Tuning a minibinder against a ferredoxin oxidoreductase subunit

The target comes from the delta subunit of 2-oxoglutarate ferredoxin oxidoreductase in Desulfurococcaceae: MAHALSLISKENKKYRVNVIIDRCKECGLCINICPVKVLSKSGILNKNGYRPPDPVNIEKCIGCRLCEYSCPDFAIFVEGVGK

The starting design is a 94-residue helical minibinder: MSREERKEIMRRHTLAMAKVYEKMDPEVGEMLREMLESPKVEEALDQKVDQMSDEEVLEVEEAAEEAEQNPSELLIRRHLLAHMLMFQLYALLN

This is the structural model for those sequences.
Amino acid sequence: MAHALSLISKENKKYRVNVIIDRCKECGLCINICPVKVLSKSGILNKNGYRPPDPVNIEKCIGCRLCEYSCPDFAIFVEGVGK
Amino acid sequence: MSREERKEIMRRHTLAMAKVYEKMDPEVGEMLREMLESPKVEEALDQKVDQMSDEEVLEVEEAAEEAEQNPSELLIRRHLLAHMLMFQLYALLN
Repeated sequence: MAHALSLISKENKKYRVNVIIDRCKECGLCINICPVKVLSKSGILNKNGYRPPDPVNIEKCIGCRLCEYSCPDFAIFVEGVGK
Repeated sequence: MSREERKEIMRRHTLAMAKVYEKMDPEVGEMLREMLESPKVEEALDQKVDQMSDEEVLEVEEAAEEAEQNPSELLIRRHLLAHMLMFQLYALLN
């Protein structure tokens, strides 16, 4: 297993959602706030014993950044594809 | 609260949040403004406001009032449910 700084990263045609695995503390806010249910609890256990979110429905992402803004640990961020 | 009152609250909140997002993330701000200009916005508003609880409408109204007085990034964090409801409306248009 790679050390810290590993990402879960998925993209659609317009947006990429990135999860910094070892920063996540499994608060669940990003999963609950996403208006189109892009995120689910992943099957990965990070170094601190938490399961970060996985953008399993990335094709639904509309780029609103609510997941990013809700995260108290700065573990998830959204960027435009091709920027 | 009447349907038309609910729709006006949603429109007002959307415009207020577009102004906040324009400073923080211009692409998202533009998304919200384009939503208000859509020729289908009335149909989307009708559909969405019929699905809202009284609690959800009150949260949107509070967020709209605060955004008009004090547009800021902190406002977004305080009223994330209301923001989620706006982006659900955007998804209906697209």

The site on the target combines helical residues (Asn32, Ile33, Leu66, Tyr69, Ser70) with loop residues (Cys34, Pro35, Val36, Ile62, Gly63, Cys64). The binder lays its sixth helix across this mostly nonpolar patch, while its first and fifth helices meet target Tyr69. All the structures and binding effects here come from computation, not experiment. Each round makes one or more substitutions in the incumbent, the best binder so far.

Round 1 changes leucine 81 to isoleucine in the sixth helix. All told, the variant is predicted to bind more strongly, and it becomes the incumbent. Both side chains only graze target Ile33, so the contacts don't explain the gain.

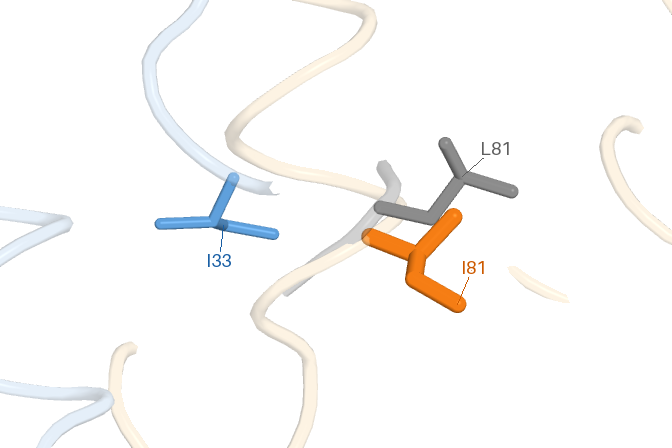
Leucine 81 to isoleucine beside target Ile33, with the old side chain gray, the new one orange and the target blue. In every panel, a dashed line is a polar contact in that particular model; only those that persist from model to model count as bonds in the text.

Round 2 combines arginine 11 to lysine, methionine 84 to glutamine and leucine 85 to phenylalanine. Per the model, the trio sharply lowers affinity, and it is dropped. No reliable binding arrangement emerges. Only Met84 had steady contact, with target Ile33 and Pro35, but that doesn't tell us which substitution is responsible.

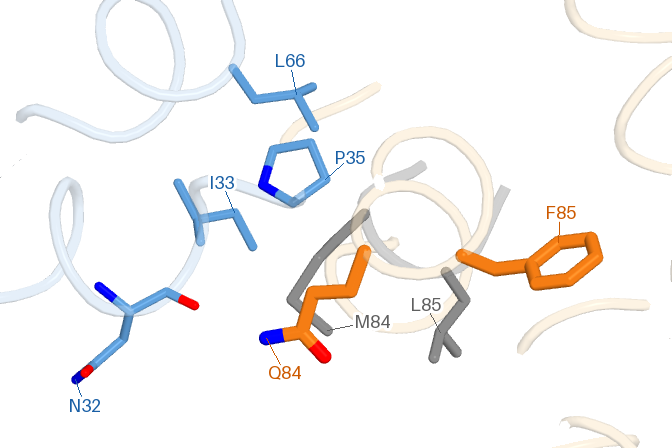
Methionine 84 to glutamine and leucine 85 to phenylalanine, overlaid on the earlier pose near target Ile33 and Pro35.

Round 3 tries arginine 78 to lysine, histidine 83 to methionine and, again, methionine 84 to glutamine. The prediction flags an affinity gain, and all three carry forward. Position 78 stays clear of the target, and Met83 rests against target Leu66 as histidine did. Gln84 keeps methionine's contacts with target Ile33 and Pro35 and adds hydrogen bonds to the backbone of Asn32 and Ile33. Those bonds plausibly help, though this round can't divide the credit.

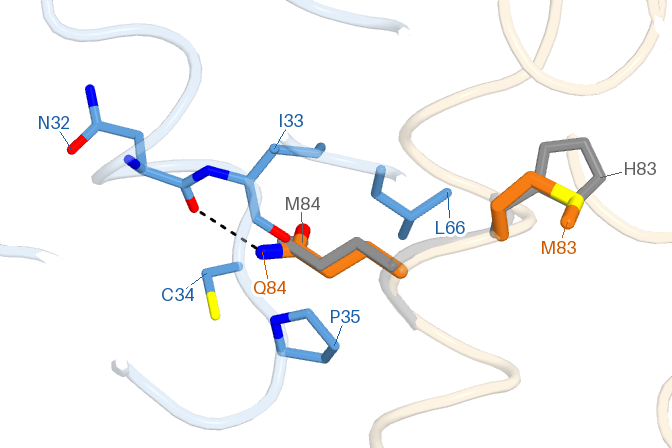
Methionine 84 to glutamine and histidine 83 to methionine, with target Asn32, Ile33, Pro35 and Leu66.

Round 4 changes glutamine 84 to isoleucine. My read of the prediction is a large loss in affinity, so glutamine stays. The model can no longer place the binder with confidence, perhaps because a hydrocarbon side chain can't hydrogen bond to the target's backbone.

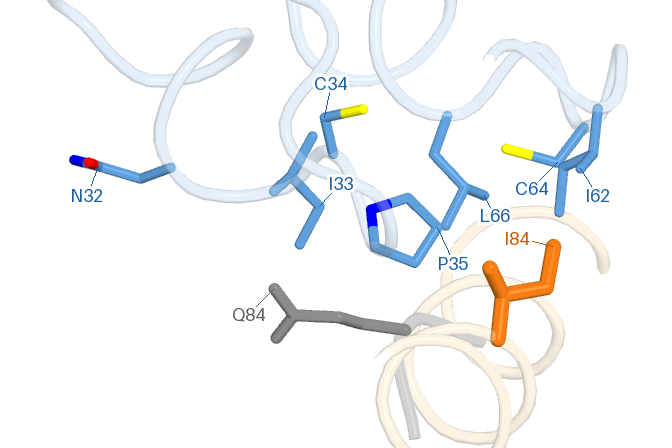
Glutamine 84 to isoleucine, overlaid on the earlier pose near target Asn32, Ile33 and Pro35.

Round 5 brings glutamate 27 to glutamine, glutamine 84 to phenylalanine and phenylalanine 87 to tyrosine. Altogether, the variant is predicted to bind far more weakly, and the incumbent stands. Binder Glu27 only brushed target Tyr15, whereas Gln84 made the backbone bonds and Phe87 sat among target Pro35, Ile62, Cys64 and Leu66. Either central substitution could explain why no clear pose remains.

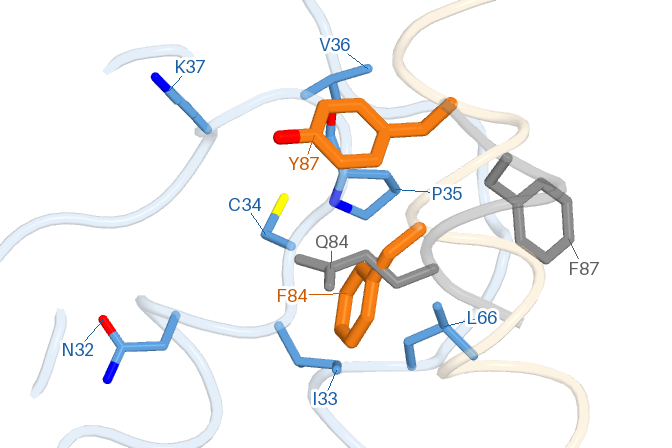
Glutamine 84 to phenylalanine and phenylalanine 87 to tyrosine, overlaid on the earlier pose near target Ile33, Pro35 and Leu66.

Round 6 changes phenylalanine 87 to methionine. According to the model, this lowers affinity, and it isn't kept. Methionine still reaches target Pro35, Cys64 and Leu66 but misses Ile62, and binder Tyr21 loses a hydrogen bond to the target's Cys64 backbone. A broad, rigid ring seems to fill this space better than a slim, flexible chain.

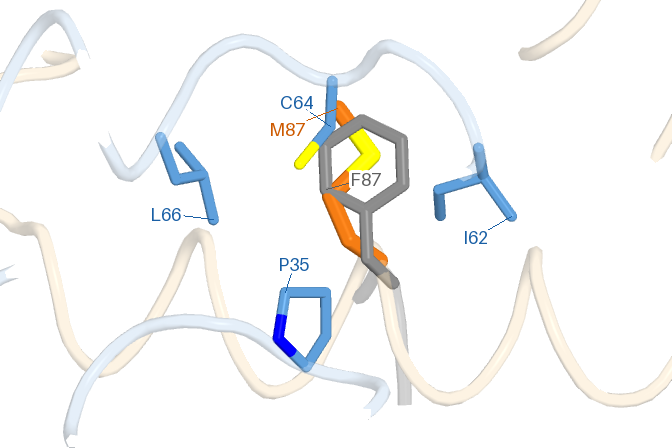
Phenylalanine 87 to methionine, with target Pro35, Ile62, Cys64 and Leu66.

Round 7 changes glutamine 84 to methionine, the starting residue. The calculation flags a large affinity loss, and the incumbent holds. Undoing this one piece of round 3 leaves no dependable pose, which shows that glutamine matters in this design, most likely through its amide's bonds to the target backbone.

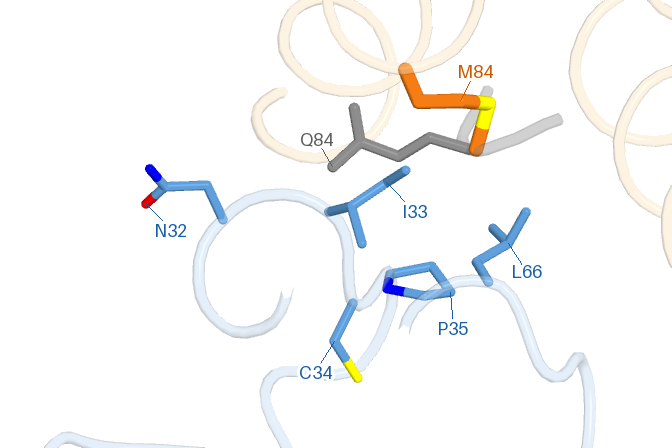
Glutamine 84 to methionine, with target Asn32, Ile33 and Pro35.

Round 8 changes leucine 80 to proline, early in the sixth helix. I read this as a predicted loss in affinity, so leucine stays. Leucine lay against target Ile33 and Ser70, while proline just skims Ile33. Binder Asp25 gains a hydrogen bond to target Tyr69, but binder Tyr21 loses its bond to target Cys64. Proline's short reach is a likely cost, and it may also distort the helix.

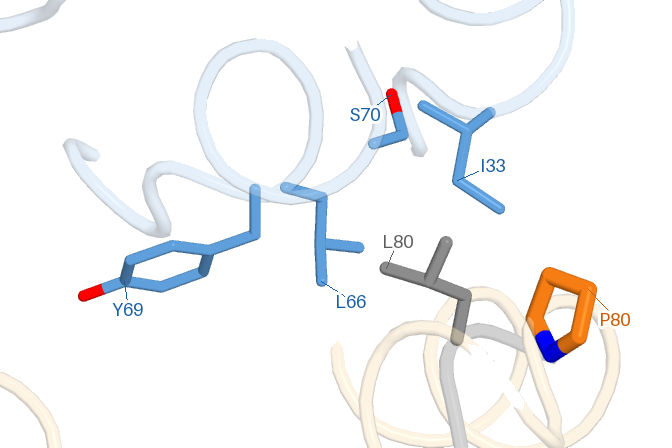
Leucine 80 to proline, with target Ile33, Leu66, Tyr69 and Ser70.

Round 9 changes arginine 77 to glutamine in the fifth helix. On balance, the variant is predicted to bind far more weakly, and it is set aside. Arginine leaned on target Tyr69 and hydrogen bonded to its backbone. The shorter, uncharged glutamine may be unable to do both, and the binder's placement becomes uncertain.

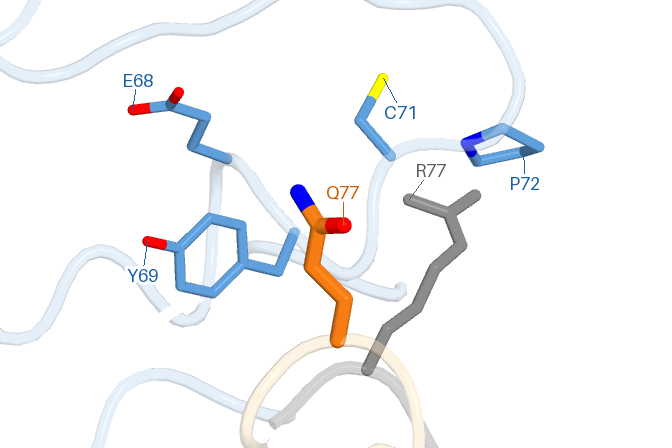
Arginine 77 to glutamine, with target Glu68, Tyr69, Cys71 and Pro72.

Round 10 changes valine 28 to methionine in the second helix. Per the model, this boosts affinity, giving a new incumbent. Valine only grazed target Gly63, while the longer methionine lightly touches Ile62 and Cys64 too. Wider coverage of that loop apparently outweighs looser contact between binder Met24 and target Tyr69.

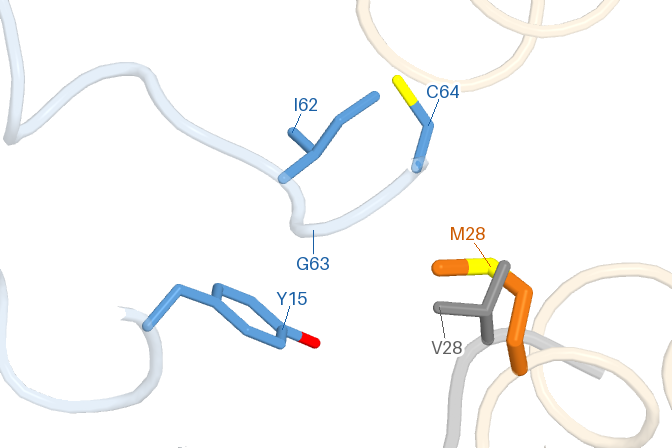
Valine 28 to methionine, with target Tyr15, Ile62, Gly63 and Cys64.

Round 11 combines leucine 32 to phenylalanine, aspartate 50 to glutamate and glutamate 66 to aspartate, in the binder's second, third and fourth helices. The flag here is a predicted affinity loss, and none is kept. These positions make no lasting target contact before or after, so the interface offers no explanation.

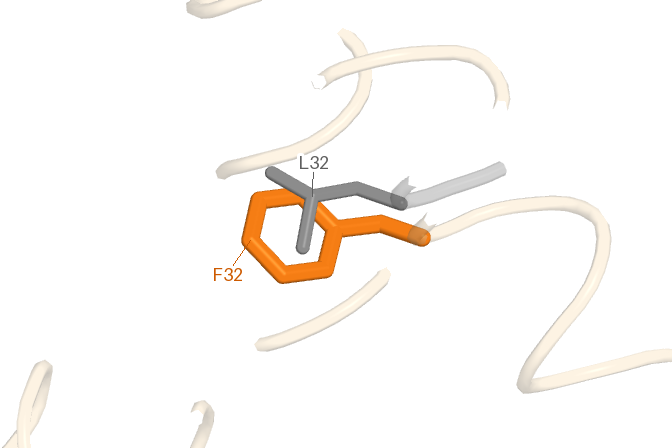
Leucine 32 to phenylalanine, with no target residue near enough to draw.

Round 12 changes methionine 83 to lysine. My reading is a large drop in predicted affinity, so methionine stays. Lysine still meets target Leu66, but the binder shifts, parting its Leu80 from target Ile33 and its Gln84 from target Pro35. A charge is probably costly to bury against this nonpolar surface.

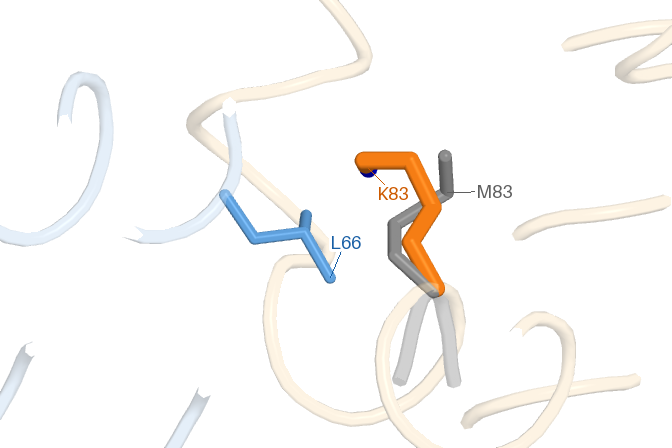
Methionine 83 to lysine beside target Leu66.

Round 13 changes methionine 83 to isoleucine. All told, the variant is expected to bind more weakly, and the incumbent remains. Contact with target Leu66 survives, so the difference may be shape: isoleucine is shorter and branches near the backbone, leaving it less freedom to fit.

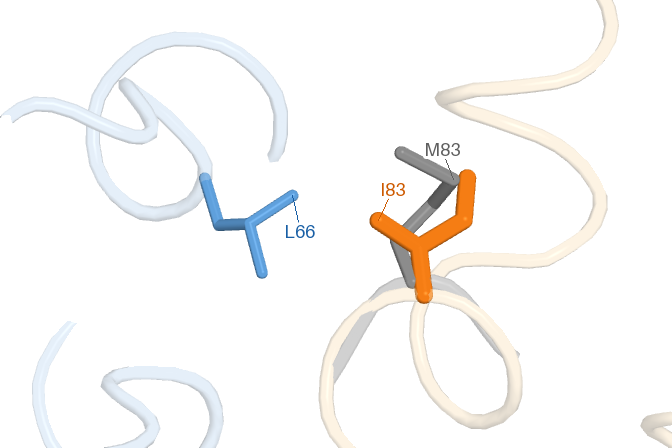
Methionine 83 to isoleucine beside target Leu66.

Round 14 changes isoleucine 81 to methionine. By the model's account, this lowers affinity sharply, and it is discarded. No convincing pose remains, which isoleucine's faint contact with target Ile33 doesn't explain. As in round 1, the effect might run through how the sixth helix sits within the binder.

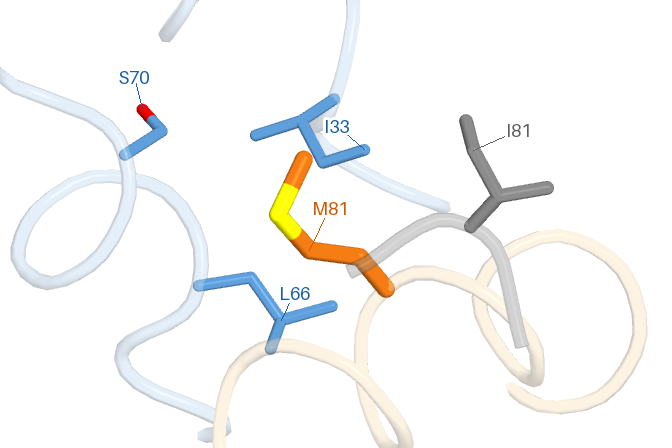
Isoleucine 81 to methionine, overlaid on the earlier pose near target Ile33, Leu66 and Ser70.

Round 15 changes glutamine 88 to arginine, farther along the sixth helix. The prediction flags a large affinity loss, so glutamine stays. It rested on target Pro35, and with arginine the model can't settle on a complex. The added length and charge may be hard to accommodate beside that loop.

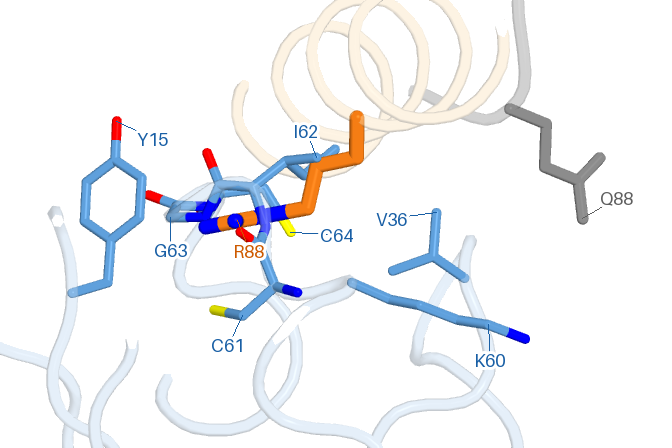
Glutamine 88 to arginine, overlaid on the earlier pose near target Val36, Lys60 and Ile62.

Round 16 tries tyrosine 21 to phenylalanine, methionine 24 to glutamine and methionine 28 to leucine. My read is a large loss in computed affinity, and the incumbent holds. The binder moves, and Phe21 presses against target Leu66 and Tyr69, where tyrosine only brushed Cys64 and Tyr69. Meanwhile, position 24 loses its light touch on target Tyr69, and position 28 leaves the loop around target Gly63. No single substitution can be blamed.

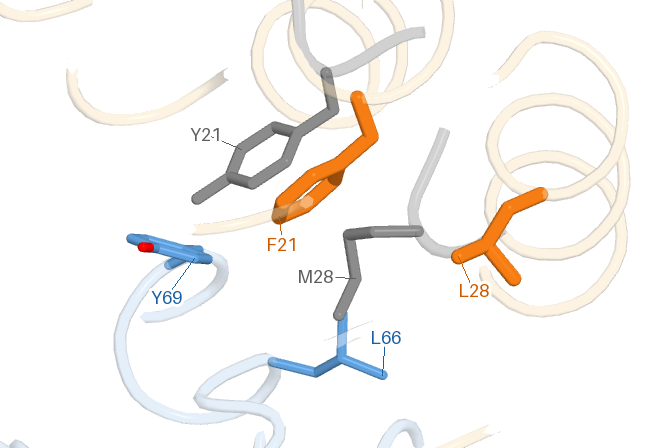
Tyrosine 21 to phenylalanine and methionine 28 to leucine, with target Leu66 and Tyr69 and the old binder overlaid on the new pose.

Round 17 changes phenylalanine 87 to tyrosine, this time alone. Overall, the variant is predicted to bind far more weakly, and it is dropped. One added hydroxyl is enough to leave the pose in doubt, plausibly because it finds neither room nor a bonding partner among target Pro35, Ile62, Cys64 and Leu66.

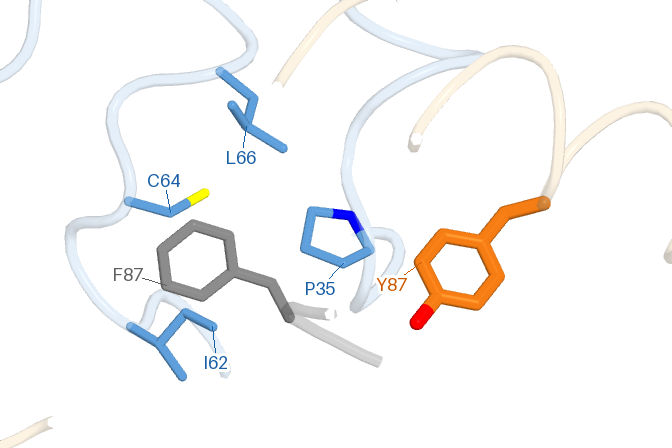
Phenylalanine 87 to tyrosine, overlaid on the earlier pose near target Pro35, Ile62, Cys64 and Leu66.

Round 18 changes methionine 28 to glutamine. Per the model, affinity falls steeply, so methionine stays. No trustworthy pose is found. Since the side chains are similar in length, methionine's light contact with target Ile62, Gly63 and Cys64 seems to depend on nonpolar character as well as reach.

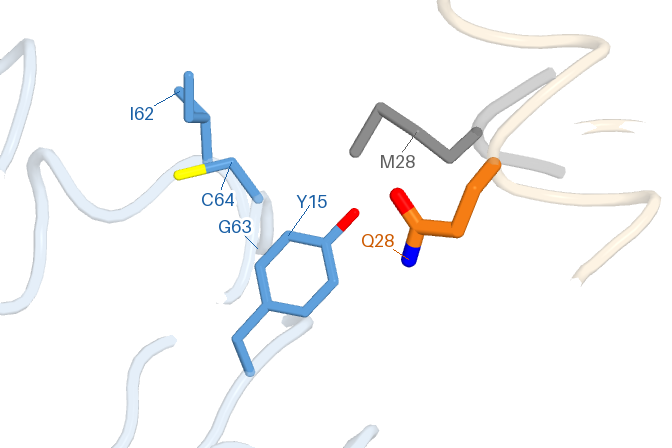
Methionine 28 to glutamine, overlaid on the earlier pose near target Ile62, Gly63 and Cys64.

Round 19 combines methionine 24 to alanine, methionine 28 to glutamine and leucine 80 to aspartate. The calculation flags a large affinity loss, and the incumbent stands. The binder has no clear placement, as with Gln28 alone. Shortening the side chain near target Tyr69 and putting a charge where leucine met target Ile33 and Ser70 may add to the damage.

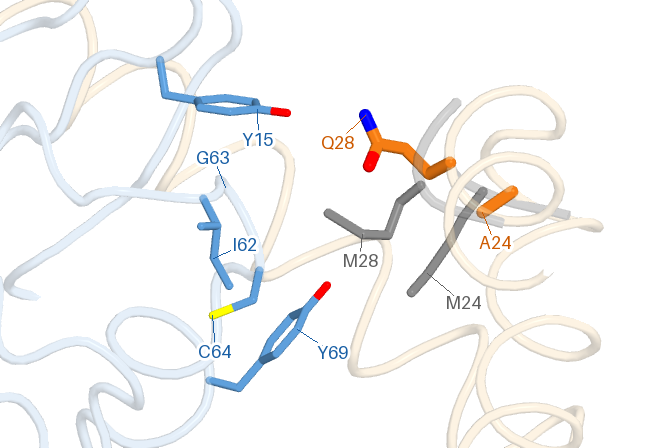
Methionine 28 to glutamine and methionine 24 to alanine, overlaid on the earlier pose near target Ile62, Cys64 and Tyr69.

The best design overall is the incumbent from round 10: MSREERKEIMRRHTLAMAKVYEKMDPEMGEMLREMLESPKVEEALDQKVDQMSDEEVLEVEEAAEEAEQNPSELLIRKHLIAMQLMFQLYALLN

It carries valine 28 to methionine, arginine 78 to lysine, leucine 81 to isoleucine, histidine 83 to methionine and methionine 84 to glutamine. Its interface is modelled with confidence, and it is predicted to bind far better than the starting design.

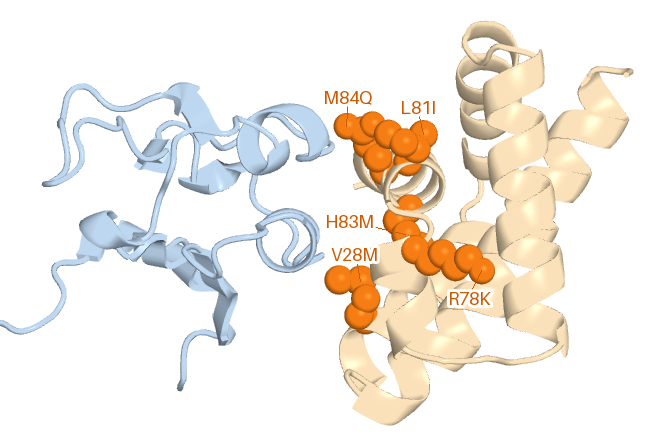
The final complex, with the target pale blue, the binder pale orange and side chains that differ from the start as orange spheres.

Against this target, the predictions favor a mostly nonpolar helix face with a well-placed polar anchor. On the binder, that means leucine at 80 for target Ile33 and Ser70, flexible methionine at 83 for target Leu66, and phenylalanine at 87 among target Pro35, Ile62, Cys64 and Leu66. The anchor is glutamine at 84, hydrogen bonded to the backbone of target Asn32 and Ile33. Around this core, binder Ile76 and Arg77 hold target Tyr69, binder Gln88 meets target Pro35, and binder Tyr90 covers target Ile62. Methionine at 28 and isoleucine at 81 are also favored, despite their faint contacts.

The predictions argue against a nonpolar residue at 84, lysine or isoleucine at 83, proline at 80, arginine at 88, and glutamine at 28 or 77. Even conservative substitutions deserve caution here: methionine at 81 and tyrosine at 87 each bring a large predicted loss.